# Substitutions in a minibinder against YtxJ

The target is the bacillithiol system protein YtxJ from unclassified Planctomycetota.

Target sequence: MTTSREIQLPSDPAAAAAALREASMETDVVVFKKSPICPVSTRAEFEFKTWLKSVPDSETTRFAMIDVIAEKPLARGLTAELGIDHQSPQALWFSGGEMSWHDSHGALTRDRFAAGAGA

Starting binder sequence: GKKKKGRKINKKEKRRVLKRLAEIMSRNFKEIEKLKEEVEEEGDEELRKILRKKARKALKELREIRDEYDDDDVDEAVEDFEGYAKEVFAR

Here is the predicted structure of the unmutated complex.
Amino acid sequence: MTTSREIQLPSDPAAAAAALREASMETDVVVFKKSPICPVSTRAEFEFKTWLKSVPDSETTRFAMIDVIAEKPLARGLTAELGIDHQSPQALWFSGGEMSWHDSHGALTRDRFAAGAGA
Amino acid sequence: GKKKKGRKINKKEKRRVLKRLAEIMSRNFKEIEKLKEEVEEEGDEELRKILRKKARKALKELREIRDEYDDDDVDEAVEDFEGYAKEVFAR
Repeated sequence: MTTSREIQLPSDPAAAAAALREASMETDVVVFKKSPICPVSTRAEFEFKTWLKSVPDSETTRFAMIDVIAEKPLARGLTAELGIDHQSPQALWFSGGEMSWHDSHGALTRDRFAAGAGA
Repeated sequence: GKKKKGRKINKKEKRRVLKRLAEIMSRNFKEIEKLKEEVEEEGDEELRKILRKKARKALKELREIRDEYDDDDVDEAVEDFEGYAKEVFAR
């Protein structure tokens, strides 16, 4: 696991959205939101981490994790700032200063993450 | 969101309720995923009806438990599965 590619988000939703947009000007950034108690989230997290382990050393995409229960204001506020519905599990992919895609639940597969911004 | 009218619960009871919800969700998630694969292979309208009915029944059970309590984490857990079920209904 490459902790050097994990970024920490501000707890304030507006600041987090701004930070994601800014960081994505340098490298793609994927946000993975999950619930610790839901099997849908558990399966999606396994897919996400499997992808993270499979990427080559040249992979520059960074990521952030949000626990939708422990960090509820951030989890819901961030999606409100982005104009989308809150979901869990949910992934938000940022590229070039904007969110390229978001998806949730069963769509969160290692193949989806491997496709990057073009998913 | 609308406030629930169920009863408040302490930390120990909350853990028990969340575990109960997780077990129900896990069983139904496994069954629904298997049915989704069968629907993708055959496209049979009867299988689609069975899939939707399974998802509806699972939601009913989860919502009944949720409604017994006034707890944000319990609400969130059921809301997660509701989102999943909506994707199933759209098939």

All structures and binding effects here are computed rather than measured.

## A77E

Binder A77, in helix 3, rests against target I37. Does glutamate here improve or worsen predicted binding?

Prediction: It improves binding. E77 keeps the I37 contact and adds a hydrogen bond to target S35, probably because it reaches a polar partner that alanine cannot. This mutant becomes the parent sequence, the best design so far and the basis for further substitutions.

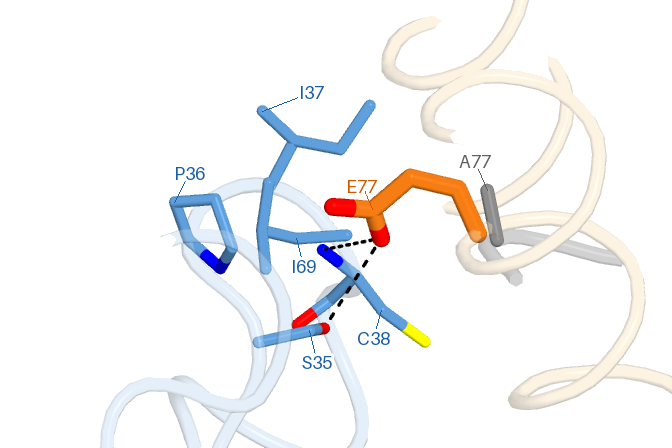
A77E beside target S35, I37 and C38, with the old side chain gray, the new one orange and target residues blue. These views use one predicted model apiece and draw its polar contacts as dashes; the description keeps to bonds found in a majority of the models.

## I9L/E77A/E87Q

Binder I9, in a loop, has no lasting target contact. In helix 3, E77 meets target S35 and I37, while E87 hydrogen-bonds to target S104 and H105. What is your verdict on I9L/E77A/E87Q: a help, a hindrance or neither?

Prediction: A hindrance, so the parent sequence stays. L9 remains uninvolved, A77 loses the S35 bond, and Q87 touches H105 and bonds to the backbone of target G106. Undoing A77E plausibly contributes, though the effects are not separated.

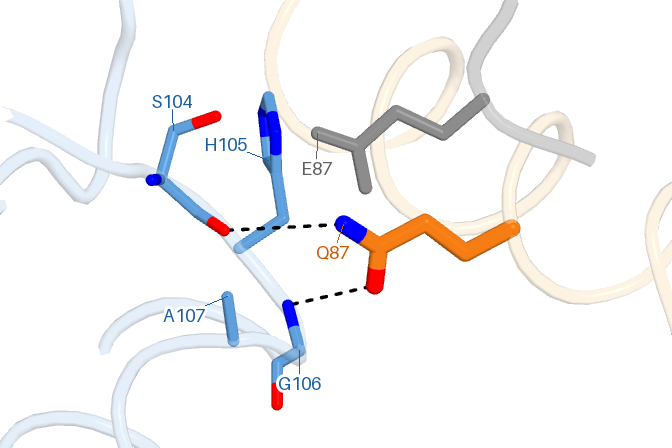
E87Q beside target S104, H105 and G106.

## D72V

Binder D72, early in helix 3, only grazes target K72. Is modelled binding diminished with valine here?

Prediction: Yes, diminished, and D72 stays. V72 finds no stable partner, while binder L18 loses target I37 and binder D73 loses target I69. A side chain branched close to the backbone may disturb how this end of the helix sits.

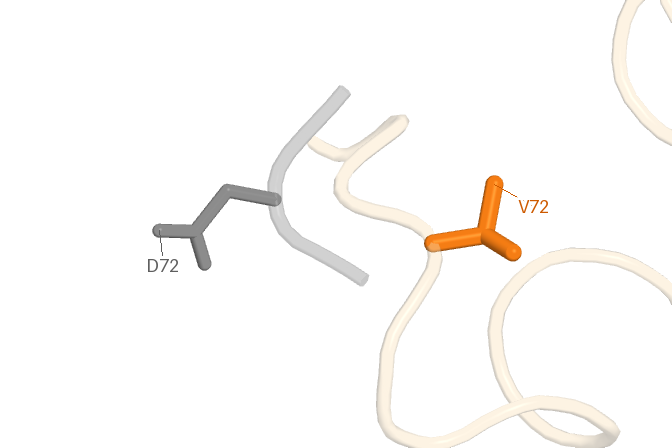
D72V, with the old binder laid onto the new pose and no target residue near enough to draw.

## E87N

Binder E87 lies against target H105 and hydrogen-bonds to it and to target S104. Should the asparagine mutant bind more tightly or more loosely than the parent sequence?

Prediction: More loosely, so it is set aside. The mutant cannot be placed reliably on the target, leaving its contacts unknown. Asparagine may lack the reach or charge that suits this edge of the site.

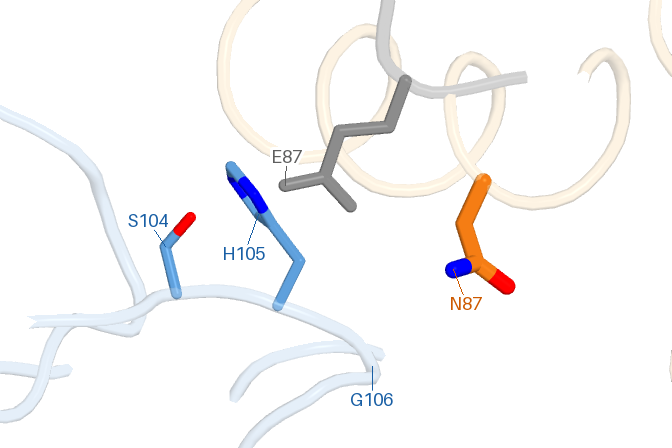
E87N beside target S104, H105 and G106.

## M25Q

Binder M25, in helix 1, nestles against target C38 and P39. Does glutamine leave the predicted affinity intact?

Prediction: No, affinity drops sharply, and M25 is retained. No dependable bound arrangement emerges. Glutamine is similar in size to methionine, so the likely problem is a polar amide facing a nonpolar patch.

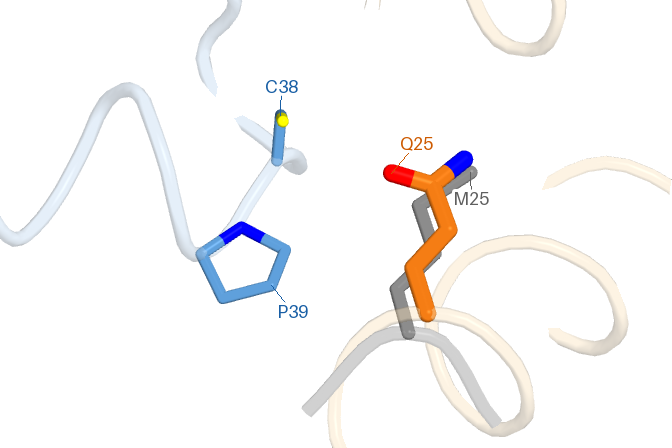
M25Q beside target C38 and P39.

## F29M/E33K/E79D

In binder helix 1, F29 covers target P39, V40 and R43, and E33 forms a salt bridge with that arginine. E79, in helix 3, pairs with target R76. Does F29M/E33K/E79D improve or worsen computed binding?

Prediction: It worsens binding, and none of the three is kept. The mutant's position on the target is uncertain. K33 may repel R43, but losing the aromatic ring or shortening the acid at 79 could also matter.

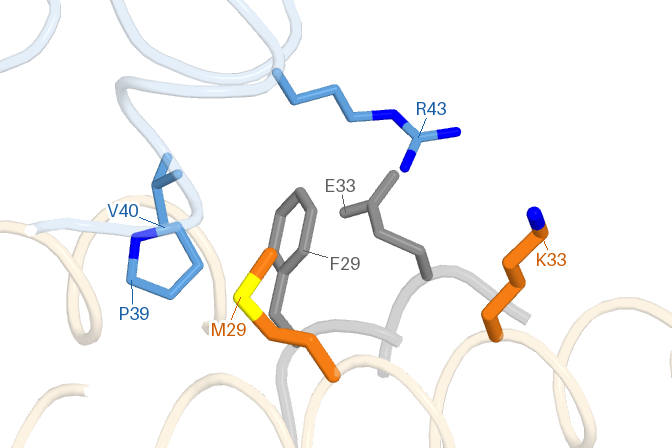
F29M and E33K beside target P39, V40 and R43.

## A22G

Binder A22, in helix 1, touches target I37. Would you call removing its methyl group a help, a hindrance or neither?

Prediction: A help, and A22G joins the parent sequence. G22 only brushes I37, while binder D80 gains a hydrogen bond to target H105 involving the backbone. The binder may settle a little differently, but the local contacts do not explain the gain.

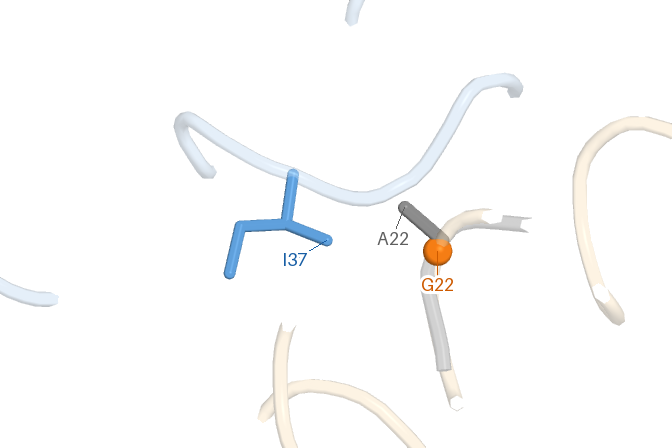
A22G beside target I37.

## E76S

Binder E76, in helix 3, lies against target V68, I69 and H86, hydrogen-bonds to that histidine and forms a salt bridge with target R76. Is predicted binding diminished with serine?

Prediction: Yes, diminished, so E76 stays. S76 offers only a hydrogen bond to R76. Binder D73 also loses target I69, and binder E77 and D80 lose their contacts with target C38. Serine seems too small to replace glutamate's packing, and it carries no charge.

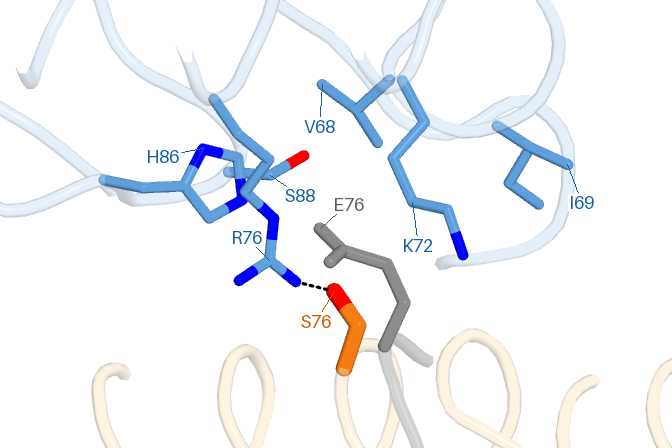
E76S among target V68, I69, R76 and H86.

## E76L

Leucine now replaces the same binder glutamate, which combines packing with polar bonds to target R76 and H86. Do you expect tighter or looser binding than with the parent sequence?

Prediction: Looser, and E76 again stays. L76 touches target V68 and H86 but makes neither polar bond, and binder E77 and D80 lose hydrogen bonds to target C38 and H105, respectively. Nonpolar bulk alone appears insufficient here.

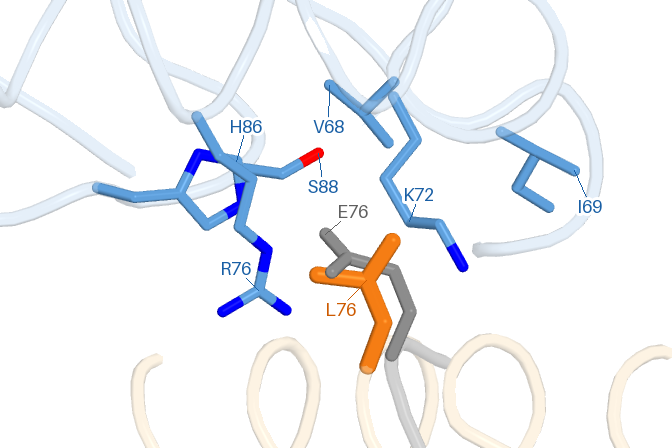
E76L among target V68, I69, R76 and H86.

## E77H

Binder E77 rests on target I37 and, in the current parent sequence, hydrogen-bonds to target S35 and the C38 backbone. Does histidine leave the modelled affinity intact?

Prediction: No, affinity falls steeply, and the mutant is dropped. H77 touches target I37 and I69, but both hydrogen bonds vanish. Binder D80 also loses its bond to target H105, and binder E33 its packing against target R43. The ring probably cannot satisfy this target loop as a carboxylate does.

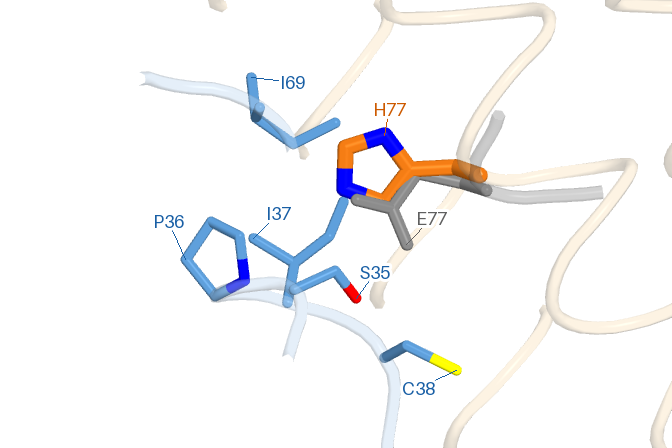
E77H beside target S35, I37, C38 and I69.

## Y84I

Binder Y84, in helix 3, leans on target V40. Does isoleucine improve or worsen predicted binding?

Prediction: It worsens binding greatly, so Y84 remains. The mutant has no trustworthy placement on the target. Isoleucine is hydrophobic, which suggests that tyrosine supplies something more, perhaps its reach, flat ring or hydroxyl.

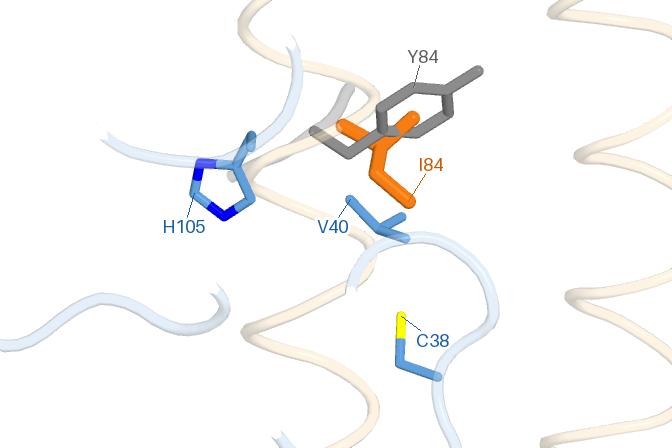
Y84I laid onto the parent sequence's pose, beside target C38, V40 and H105.

## G22A/F29I/Y84W

Binder G22 grazes target I37, binder F29 covers target P39, V40 and R43, and binder Y84 also meets V40. Is G22A/F29I/Y84W a help, a hindrance or neither?

Prediction: A severe hindrance, leaving the parent sequence unchanged. The new contacts cannot be assigned with confidence. Altering both aromatic residues around V40 may spoil the fit, and a favorable substitution is also reversed, so no single change can take the blame.

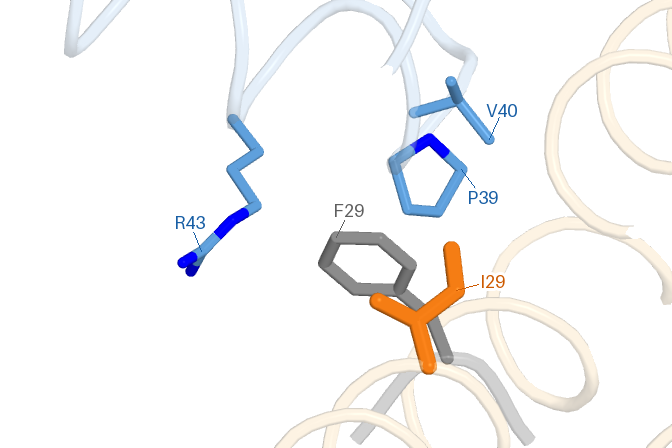
F29I beside target P39, V40 and R43.

## D80K

Binder D80, in helix 3, sits against target C38 and S88, with hydrogen bonds to target S88 and H105. Is computed binding diminished with lysine?

Prediction: Yes, greatly diminished, and D80 is kept. No reliable complex emerges. A long, positive side chain probably fits poorly where a short acid accepts a hydrogen bond from serine.

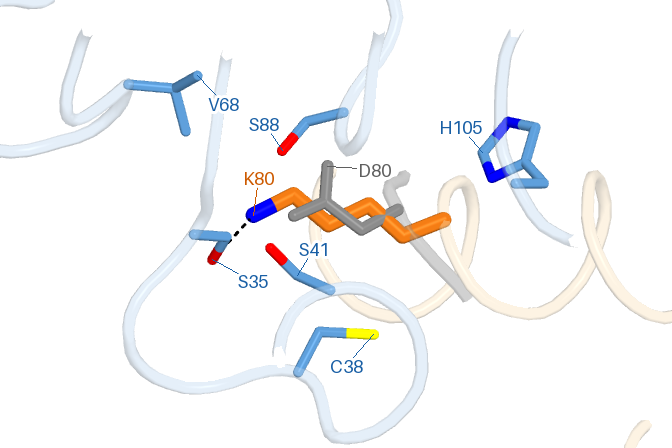
D80K among target S35, C38, S88 and H105.

## E77G

Binder E77 reaches target S35, I37 and the C38 backbone. With glycine in its place, should binding be tighter or looser than with the parent sequence?

Prediction: Much looser, so E77 stays. G77 hardly reaches I37, binder E76 loses target I69, and binder D80 loses its bond to target H105. Like alanine and histidine, glycine lacks glutamate's hydrogen bonds, a likely shared cause, and it may also weaken the helix.

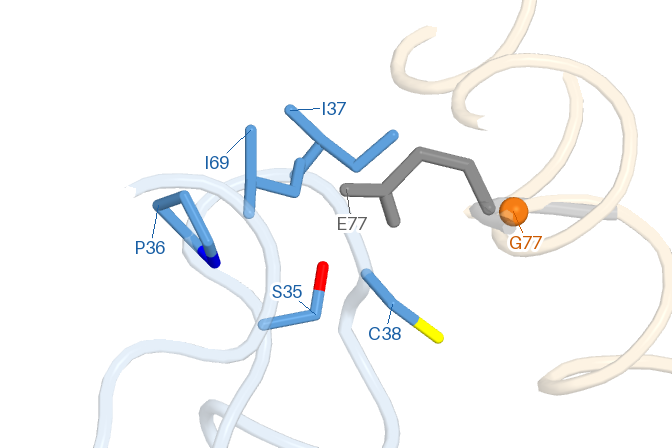
E77G beside target S35, I37 and C38.

## E76S/E87Q

Binder E76 engages target V68, I69, R76 and H86, while binder E87 now touches target H105 and bonds to the G106 backbone. Does E76S/E87Q leave the predicted affinity intact?

Prediction: No, affinity drops, and neither substitution is kept. S76 holds only a hydrogen bond to R76, and Q87 merely skims target S104, H105 and G106. Neighboring contacts with target I69 and C38 disappear as they do with E76S alone, so serine could account for the decline.

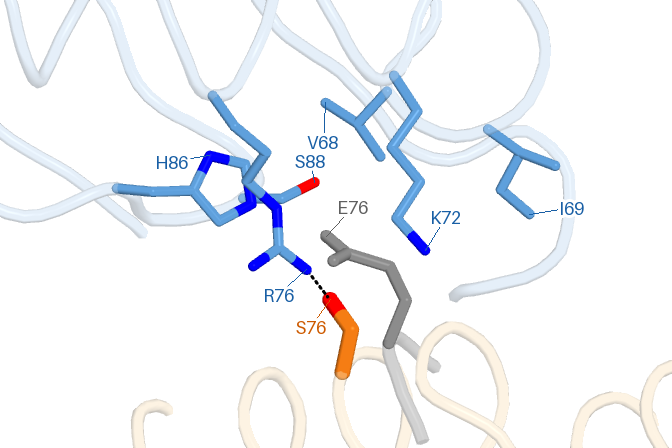
E76S, from the double mutant, among target V68, I69, R76 and H86.

## Y84L

Leucine now replaces binder Y84, the ring against target V40. Does it improve or worsen modelled binding?

Prediction: It worsens binding substantially, and tyrosine stays. The bound arrangement is again uncertain. Leucine generally suits helices better than isoleucine, so their shared result points toward the loss of tyrosine's shape or chemistry.

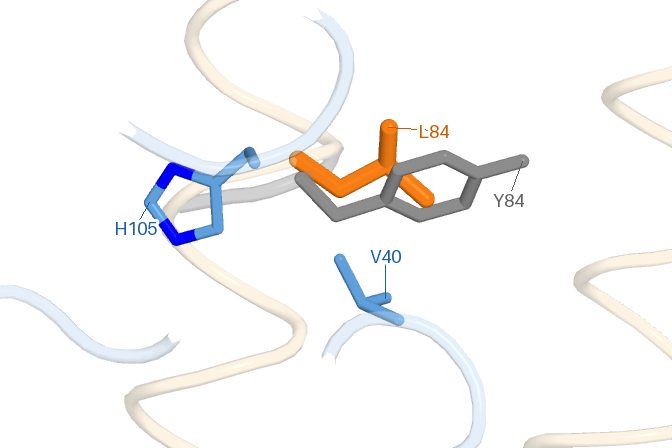
Y84L beside target V40 and H105.

## G22Q/D72P

Binder G22 and D72 make only glancing contact with target I37 and K72, respectively. What is your verdict on G22Q/D72P: a help, a hindrance or neither?

Prediction: A help, and both enter the parent sequence. Q22 settles against I37, while P72 still only grazes K72. Binder M25 gains target I37, binder E77 gains target I69, and binder E76 forms a salt bridge with K72. In exchange, binder E77 and D80 lose contacts with target C38, and binder E33 loses its packing against target R43. Glutamine may cover I37 better, and proline may suit the start of a helix, but neither is tested alone.

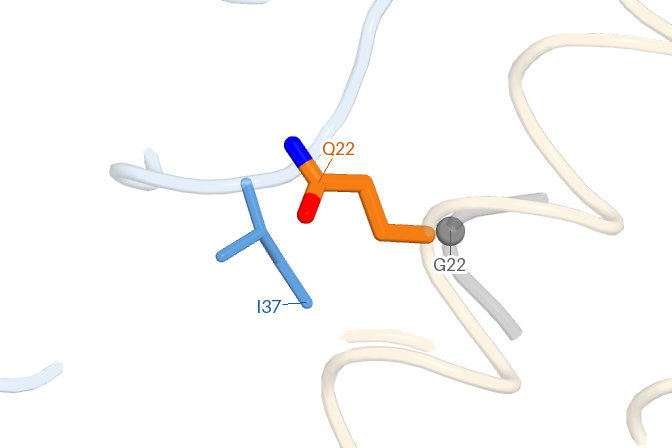
G22Q beside target I37.

## D73L

Binder D73, in helix 3, touches target I69 and now forms a salt bridge with target K72. Is predicted binding diminished with leucine?

Prediction: Yes, diminished, so D73 stays. L73 meets target I37 and I69, and binder E77 and D80 gain hydrogen bonds to the target loop spanning S35 to C38. However, the salt bridge disappears and binder M25 loses I37, losses that may outweigh the gains.

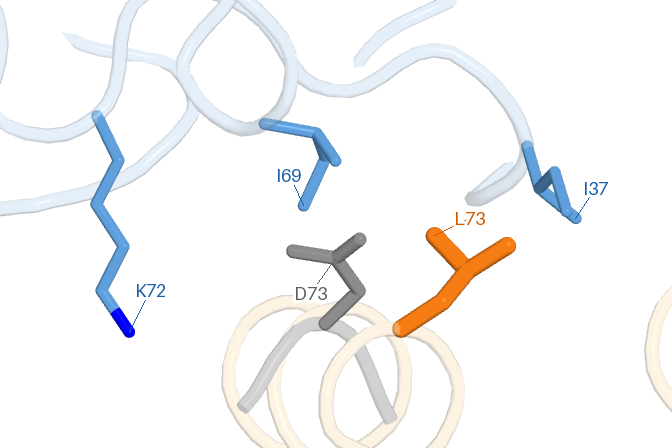
D73L beside target I37, I69 and K72.

## S26T/R52K/E79Q

Binder S26, in helix 1, brushes target P39. Binder R52, in helix 2, has no persistent target contact, and binder E79 forms a salt bridge with target R76. Do you expect S26T/R52K/E79Q to bind more tightly or more loosely than the parent sequence?

Prediction: More tightly, and all three are kept. T26 still just brushes P39, K52 remains uninvolved, and Q79 hydrogen-bonds to R76. Binder E76 loses its salt bridge with target K72. These contacts do not explain the gain or single out a substitution.

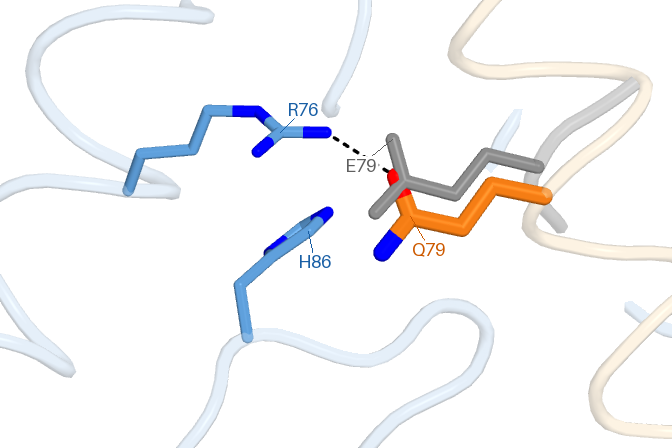
E79Q beside target R76 and H86.

## The resulting design and what the target favors

The best design carries A22Q/S26T/R52K/D72P/A77E/E79Q relative to the start. It is predicted to bind far better, with a confidently modelled interface.

Final binder sequence: GKKKKGRKINKKEKRRVLKRLQEIMTRNFKEIEKLKEEVEEEGDEELRKILKKKARKALKELREIRDEYDDPDVDEEVQDFEGYAKEVFAR

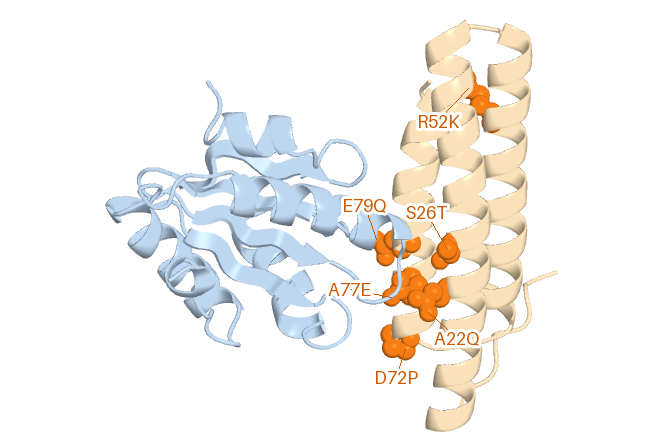
The whole final complex, with the target pale blue, the binder pale orange and side chains that differ from the start as orange spheres.

The predictions favor a binder that covers target I37, P39 and V40 with largely nonpolar side chains: L18, M25 and F29 from helix 1 and Y84 from helix 3. Single substitutions give the clearest support to methionine at 25 and tyrosine at 84. Binder F29, and E33 opposite target R43, look useful but are changed only in combinations.

Along binder helix 3, the predictions favor acids matched to particular partners: D73 for target K72, E76 for target R76 and H86, E77 for target S35, D80 for target S88, and E87 for the target stretch from S104 to G106. Binder positions 22 and 79 appear more adaptable, both accepting glutamine alongside other substitutions.

The changes to avoid, according to these predictions, are a polar amide at binder position 25, valine at 72, leucine or isoleucine at 84, and lysine at 80. They also disfavor shortening the glutamates at 76, 77 and 87, or giving up the polar bonds at 73, 76 and 77 for packing alone.